A minibinder against Bradyrhizobium ketosteroid isomerase

The surface that this minibinder covered on ketosteroid isomerase from Bradyrhizobium consisted of several strands, an adjoining helix and a little loop. All structures and effects on binding described here were computed by a structure prediction model, not measured in a laboratory.

Target sequence: MRALANRAFAWCLCAGMFTASTLTSAAPCGQTSTAEDDNKRVVTEAFHRWAAGGTSFFNDVLAENVVWRIKGSSPAAGEFEGREAFLERAVRPFAARLSTPVRPTAVRVFADGDHVIAHWEGSGVARDGRGYSNSYAWIFRMHDGKATEVTAYLDLAPYEDVLRRIPAPQQ

Starting binder, 64 residues: DEPDPYVIDYAPMLLRQAFRRLIAVIRAGDSPESRRRIRLLLAEIAAIQASSPAFRRFMRRLLQ

This is the structural model for those sequences.
């Protein structure tokens, strides 16, 4: 009722508050594509859990054999084959430089067939006490409820600034 | 400059959580550790605000 009421209620309220003919003539949520709506829901709910403090986004959304591509022309750009390789080589090294982990502050999610686009804003704090914020566009290709390919765009300038400014953790 | 109806905005929840922690740290008393935690919480709040399109839109309207 609480958090779900903000978004789902707005959709249902428009359909449910009109006359019977308006209720019957309103476009039902999800009728145009069941798989497409499921893909959008999987990604949207994972973002919601992440924003609320969850730590399982990549395990919830990514197939074990995913290919993750960070686009750009800087050293942080590259291709990672496999969910564990992506977590180990990209996610954990960056997260280890933060005192407050990145969390989504806003997201827009669009789906078209087996593709989902999440355009989202994130924020955190680096271990030197400076704020980090970024804007991301992640394009997921979905298969059986998991992403098998992701193309990731972000501003690599502030991302690489954190990597350069904060040393890797020592053993 | 219109609100984007597709945006799911987490900033109010995140700001509420950060302000609660800030108040708790202040009430626990002054120490080198509490001053460090306060600086980190203030940086977190600023980062949330900087990454919030709704907050930036609100500030533009307020400052006009």
């Amino acid at each position: 009722m609480r958090a779900l009421a903000n978004r789902a209620f707005a959709w249902c309220l428009c359909a449910g508050m009109f006359t019977a003919s308006t209720l019957t003539s309103a476009a039902p949520c999800g009728q145009t594509s069941t798989a497409e709506d499921d893909n959008k829901r999987v990604v949207t709910e994972a973002f919601h859990r992440w924003a609320a403090g969850g730590t399982s986004f990549f395990n919830d959304v990514l197939a074990e054999n995913v290919v993750w591509r960070i686009k750009g022309s800087s050293p942080a750009a590259g291709e990672f084959e496999g969910r564990e390789a992506f977590l180990e080589r990209a996610v954990r090294p960056f997260a280890a430089r933060l005192s407050t982990p990145v969390r989504p502050t806003a997201v827009r999610v669009f789906a078209d067939g087996d593709h989902v686009i999440a355009h989202w804003e994130g924020s955190g704090v680096a271990r030197d006490g400076r704020g980090y914020s970024n804007s991301y566009a992640w394009i997921f290709r979905m298969h059986d409820g998991k992403a098998t390919e992701v193309t990731a765009y972000l501003d690599l300038a502030p991302y690489e600034d954190v990597l350069r400014r904060i040393p890797a953790p020592q053993q | 400059d219109e609100p984007d109806p597709y945006v799911i905005d987490y900033a109010p929840m995140l700001l509420r959580q950060a302000f609660r922690r800030l108040i708790a740290v202040i009430r626990a008393g002054d120490s080198p550790e509490s001053r460090r935690r306060i600086r980190l919480l203030l940086a977190e709040i600023a980062a949330i605000q900087a990454s919030s399109p709704a907050f930036r839109r609100f500030m533009r309207r307020l400052l006009q």

The binder's opening loop and first helix lay along target strand residues R103 to F110 and against the helix bearing H48 and A51, while its second helix reached T100, T105 and V125. A script made each mutant from the parent sequence, meaning the best design up to that point.

The first mutant, D9->H + P53->D, changed two binder residues that only grazed the target, D9 at T105 and P53 at A106 and E121. It gave a large predicted loss, with no reliable binding arrangement. Such faint contacts did not explain the result.

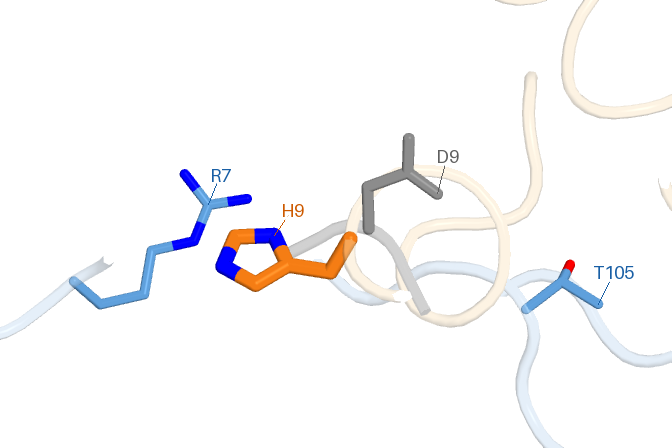
D9->H is overlaid on the parent's pose near target R7 and T105, with the old side chain gray, the new one orange and target residues blue. Throughout, dashed lines are the polar contacts of just the one model drawn; the discussion ignores those that don't recur across predictions.

I8->V shortened a loop residue that rested against target V107 and shared a backbone hydrogen bond with it. The swap was predicted to diminish binding. V8 kept the bond and touched target H48, but no longer packed against V107, and binder I48 lost contact with target T105. Valine was probably too short to fill the same space.

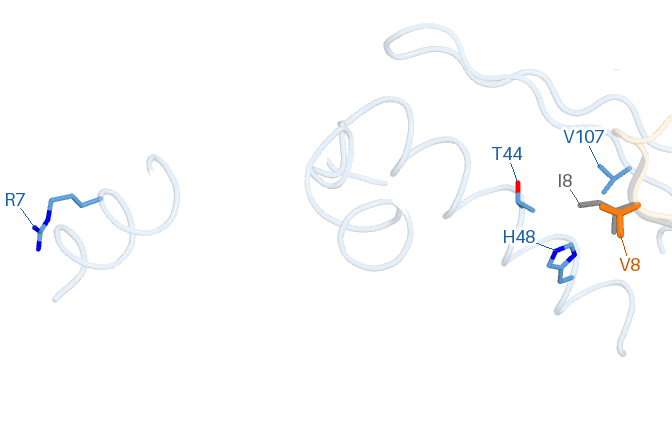
I8->V is shown with target R7, T44, H48 and V107.

Y6->M + V7->I replaced loop residues that lay against target F110 and R108, respectively. The pair was predicted to be highly damaging, and the binder could not be placed with confidence. Loss of the contact between aromatic rings was one possible cause.

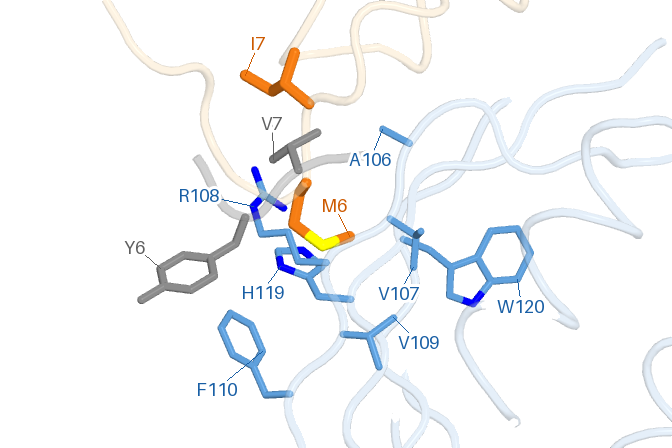
Y6->M + V7->I is overlaid on the parent's pose near target R108 and F110.

In D9->E + L14->T, both original residues met target T105, D9 lightly and L14 closely. A large predicted loss followed, and no dependable complex emerged. Threonine, smaller and less suited to a helix than leucine, may have been responsible, although the swaps were not separated.

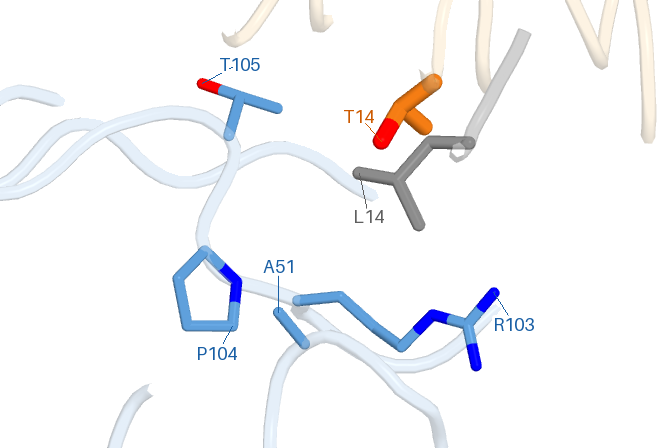
L14->T is overlaid on the parent's pose near target R103 and T105.

V7->E + Y10->F altered the valine beside target R108 and a tyrosine nestled among target H48, A51, P104, T105 and V107. Y10 also hydrogen-bonded to the H48 backbone and, through its own backbone, to T105. The mutant was predicted to be strongly deleterious. Its placement was uncertain, and neither swap could be blamed individually.

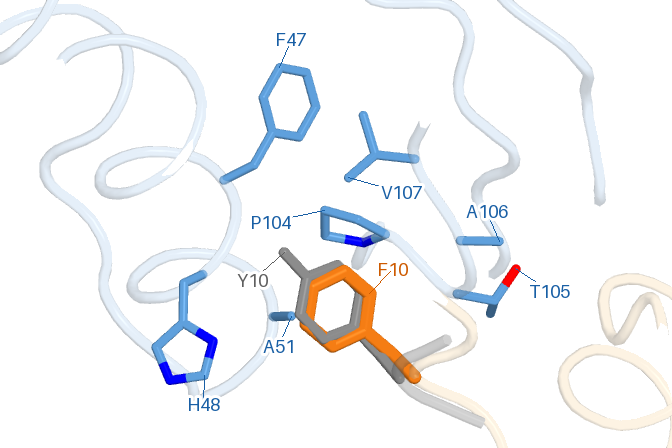
Y10->F is overlaid on the parent's pose among target H48, A51, P104 and V107.

D4->Y + I8->F put aromatic rings in place of a salt bridge partner of target R108 and the isoleucine on target V107. This was predicted to diminish binding sharply, leaving no credible arrangement. The lost charge pair or crowding at position 8 could have accounted for it.

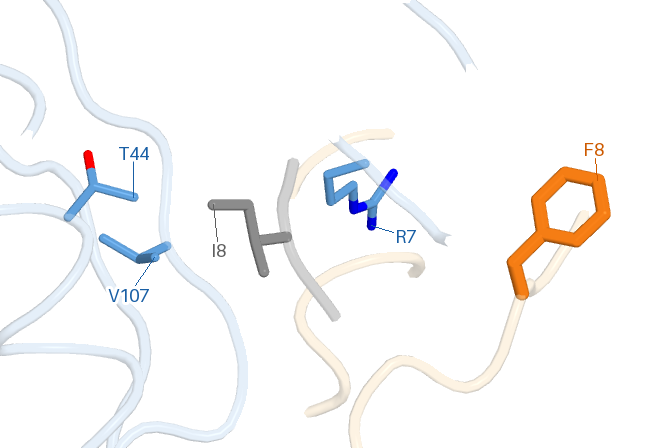
I8->F is overlaid on the parent's pose near target T44 and V107.

I8->L moved only the branch point of the side chain against target V107. The predicted loss was large, and the binder found no well-defined position. Since leucine matches isoleucine in size and hydrophobicity, the site appeared to be sensitive to shape. Isoleucine's branching near the backbone may also have favored the extended conformation needed to pair with a strand.

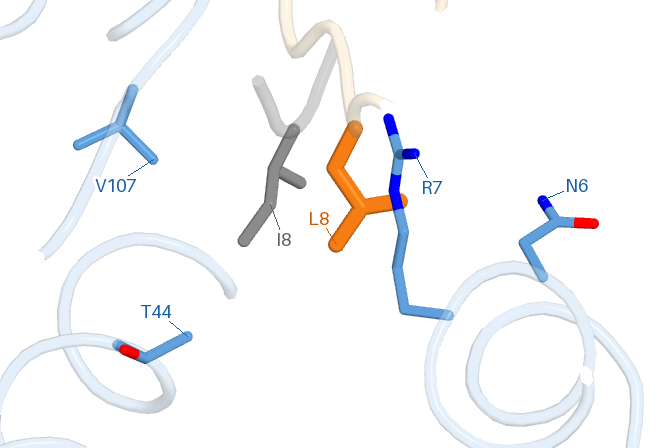
I8->L is overlaid on the parent's pose near target N6, R7, T44 and V107.

I8->S + E44->Y changed the same isoleucine and a second-helix residue touching target T100. It was predicted to be severely damaging, with no trustworthy complex. Small, polar serine probably could not replace the packing against V107, though Y44 may have contributed.

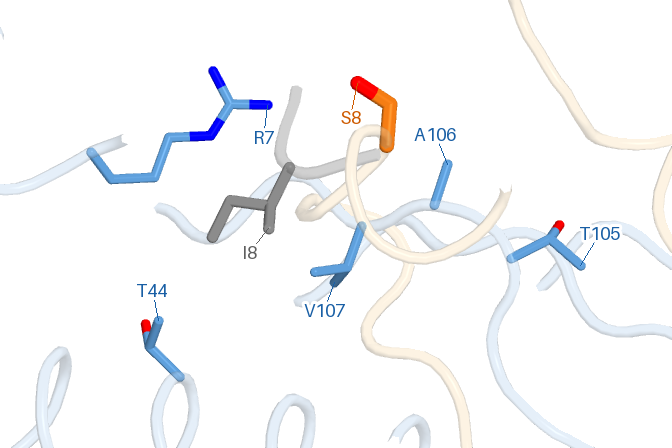
I8->S is overlaid on the parent's pose near target T44, A106 and V107.

A11->H + L14->S involved two partners of target T105, which A11 held by a backbone hydrogen bond and L14 by packing. The outcome was a large predicted loss, with the binding mode unresolved. Histidine may have crowded the backbone pairing, or serine offered too little nonpolar surface.

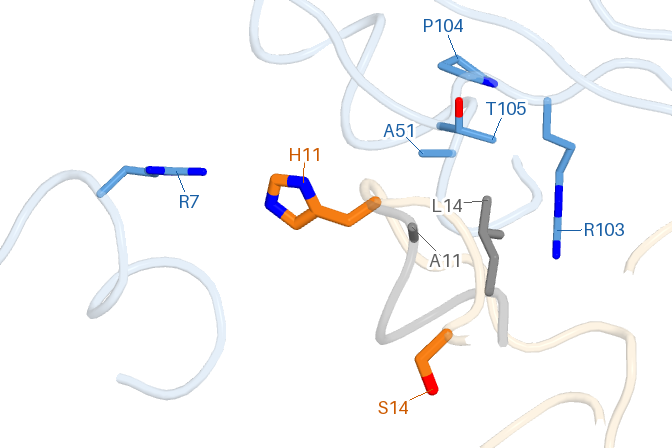
A11->H + L14->S is overlaid on the parent's pose near target R103, P104 and T105.

A11->S + L14->N placed different polar residues at those two contacts with T105. This too was predicted to be strongly deleterious, and no reliable placement was found. Every mutant lacking L14 had fared badly, suggesting a need for its hydrophobic bulk, although each carried a second swap.

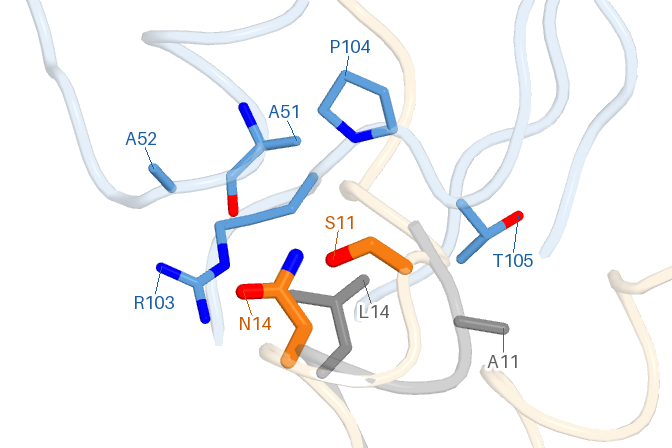
A11->S + L14->N is overlaid on the parent's pose near target A51, R103 and T105.

D9->N removed the charge from the loop residue that brushed target T105. It was predicted to diminish binding greatly, and the complex became uncertain. That light contact offered no explanation. Aspartate often stabilizes the start of a helix, and D9, directly before the first helix, may have done so.

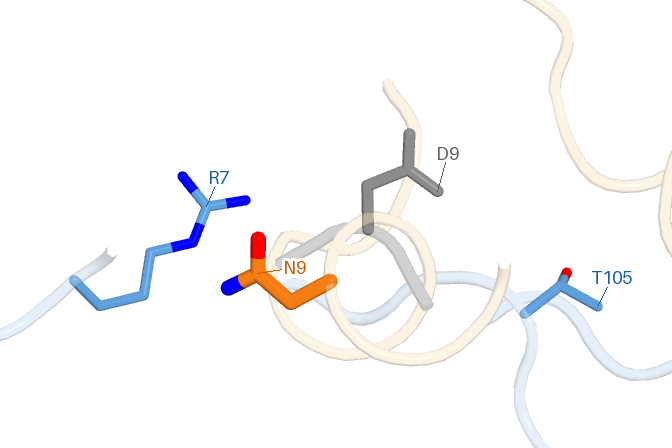
D9->N is overlaid on the parent's pose near target R7 and T105.

Y10->F + Q17->E removed the hydroxyl bonded to the backbone of target H48 and put a charge on the residue hydrogen-bonded to target R103. The pair was predicted to be beneficial and became the parent sequence. F10 kept the tyrosine's other contacts and added target F47 and A106, while E17 formed a salt bridge with R103. A snugger ring, the charge pair or both could have outweighed the lost hydrogen bond.

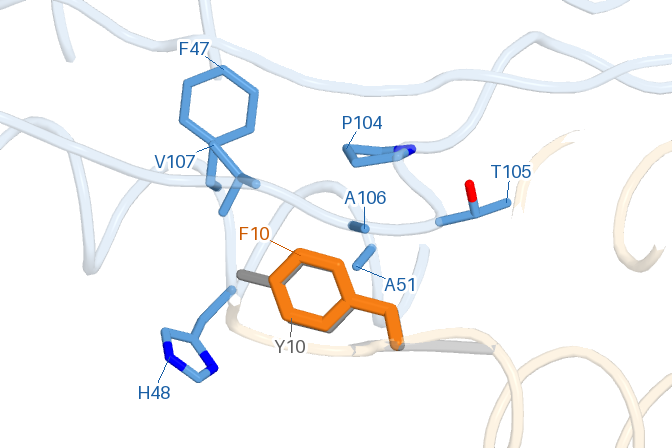
Y10->F is shown among target F47, H48, A51 and P104 to V107.

D30->G + A43->V changed a loop residue with no lasting target contact and a second-helix alanine against target V125. It brought a predicted gain, and both swaps were carried forward. V43 touched target R130 as well as V125, and binder E44 also reached V125. Valine plausibly covered this patch more fully, but G30, still out of contact, could have helped indirectly.

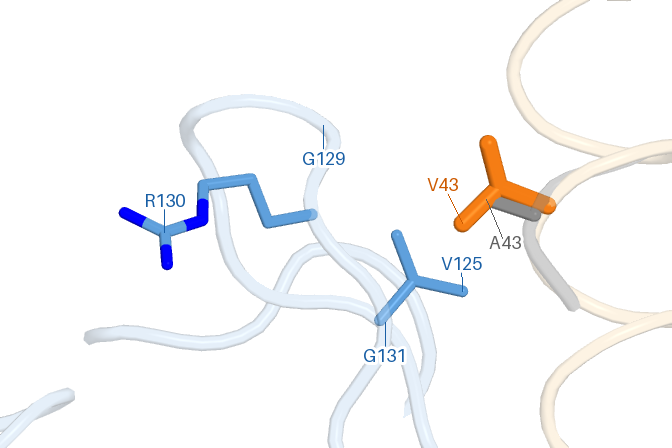
A43->V is shown with target V125, G129, R130 and G131.

V7->E, now made alone, replaced the valine lying against target R108. It was predicted to boost binding and joined the parent sequence. E7 packed against both A106 and R108. No salt bridge was seen, though an acid near arginine may have been favorable. The same swap had accompanied Y10->F in a large predicted loss, so its value seemed to depend on the other swaps acquired since.

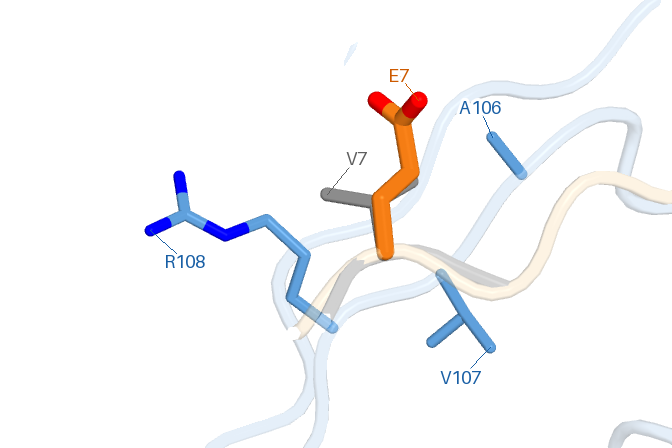
V7->E is shown with target A106, V107 and R108.

Y6->A + F10->L removed the ring on target F110 and the ring between the target's helix and strand. The mutant was predicted to be damaging. A6 still touched F110, but L10 lost F47, H48, A106 and V107. Binder E7 also left A106, and binder R57 came near the like charge of target R108. Leucine probably underfilled the site.

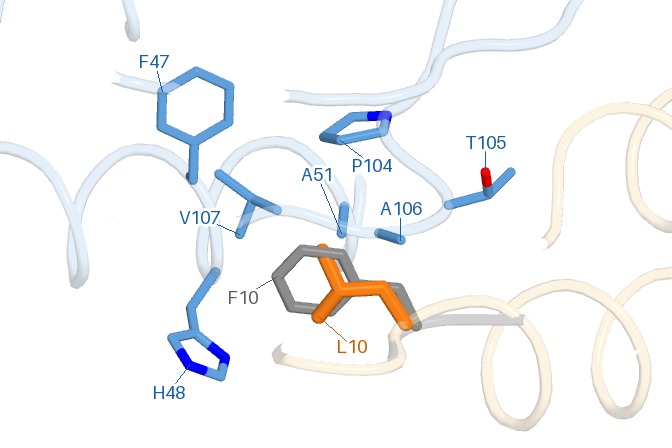
F10->L is shown among target F47, H48, A51 and P104 to V107.

S51->A deleted the hydroxyl of a serine that hydrogen-bonded to target T105 through both side chain and backbone. The swap was predicted to be about neutral, and the parent sequence kept serine. A51 retained the backbone bond and packed against T105, while binder E7 lost contact with target R108. The hydroxyl appeared dispensable.

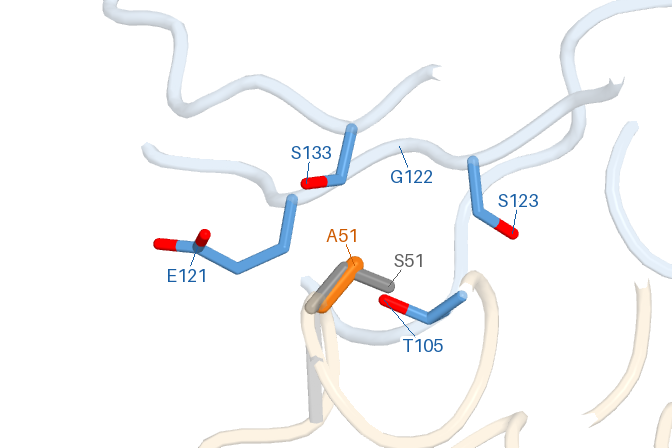
S51->A is shown with target T105, E121, S123 and S133.

F10->V + A50->S replaced the ring between helix and strand, along with an alanine that skimmed target S133. A large predicted loss resulted, with no convincing complex. Valine probably left even more of the site empty than leucine had, although S50 was not tested separately.

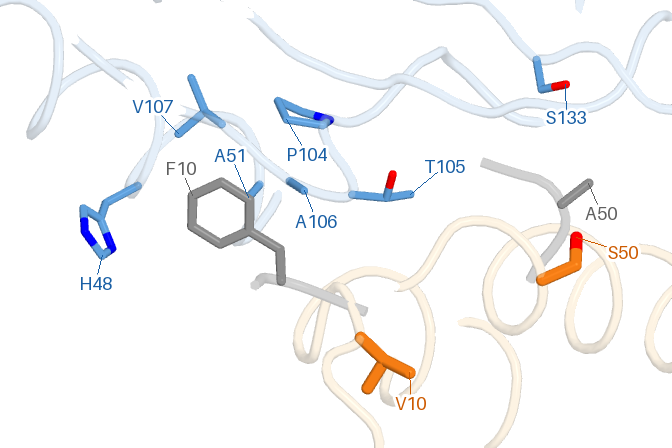
F10->V + A50->S is overlaid on the parent's pose near target H48, P104, V107 and S133.

Y6->Q + V43->L exchanged the tyrosine on target F110 and the valine on target V125 and R130. It was predicted to be deleterious. Q6 made only glancing contact with V107, R108 and F110. L43 kept V125 but traded R130 for G129, and binder E44 lost V125. Poorer packing at either site could have been the cause.

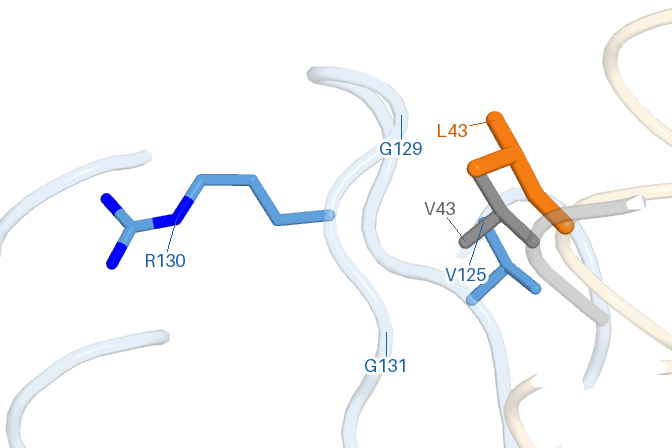
V43->L is shown with target V125, G129, R130 and G131.

G30->D restored the original aspartate at a loop position that made no steady contact with the target. The reversal was predicted to be highly damaging. D30 made no steady contact either, so the interface did not explain the loss. Glycine may have allowed a turn that positioned the helices. This mutant showed that G30 mattered in its own right, so the earlier gain could not simply be credited to V43.

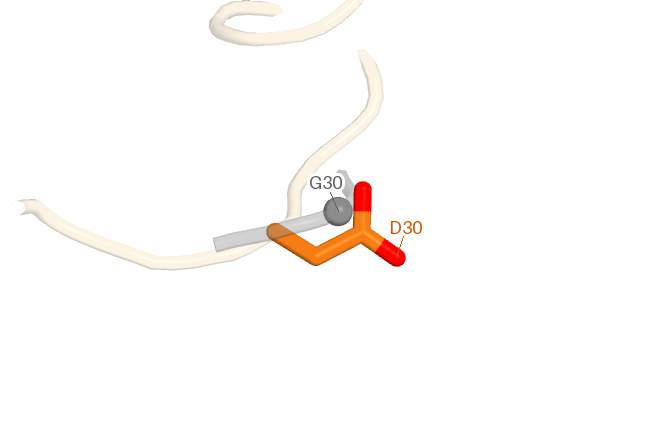
G30->D is shown with no target residue close enough to be drawn.

The best design carried V7->E + Y10->F + Q17->E + D30->G + A43->V. It showed a large predicted gain over the start, with a confidently modelled interface.

Final binder: DEPDPYEIDFAPMLLREAFRRLIAVIRAGGSPESRRRIRLLLVEIAAIQASSPAFRRFMRRLLQ

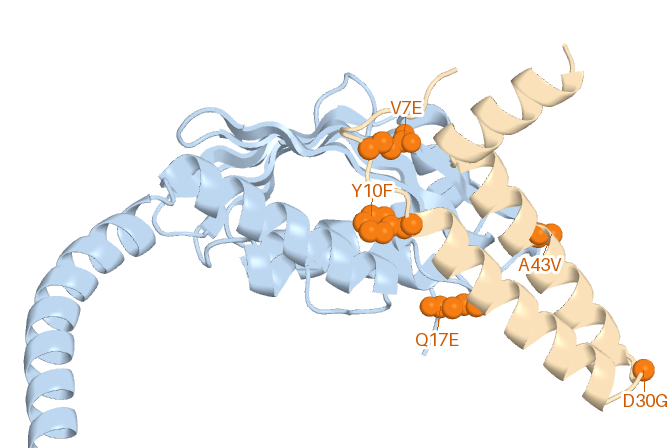
The whole final complex is shown with the target pale blue, the binder pale orange and the side chains that differ from the start as orange spheres.

The predictions favored a binder whose backbone paired with target V107 and T105 through positions 8, 10 and 11, with isoleucine at 8 and a phenylalanine ring at 10 filling the space between helix and strand. Around this center they favored acidic residues near the target's arginines, D4 and E7 by R108 and E17 by R103. Nonpolar contacts completed the interface, with binder Y6 on F110, L14 on R103 and T105, and V43 on V125 and R130. Apart from positions 7 and 8, these preferences rested on paired swaps.

The changes to avoid, by the same predictions, were reshaping I8, shrinking F10, and probably removing the ring at 6 or making 14 polar. The hydroxyl of S51 could be spared, whereas D9 and G30 were best retained despite having little or no contact with the target.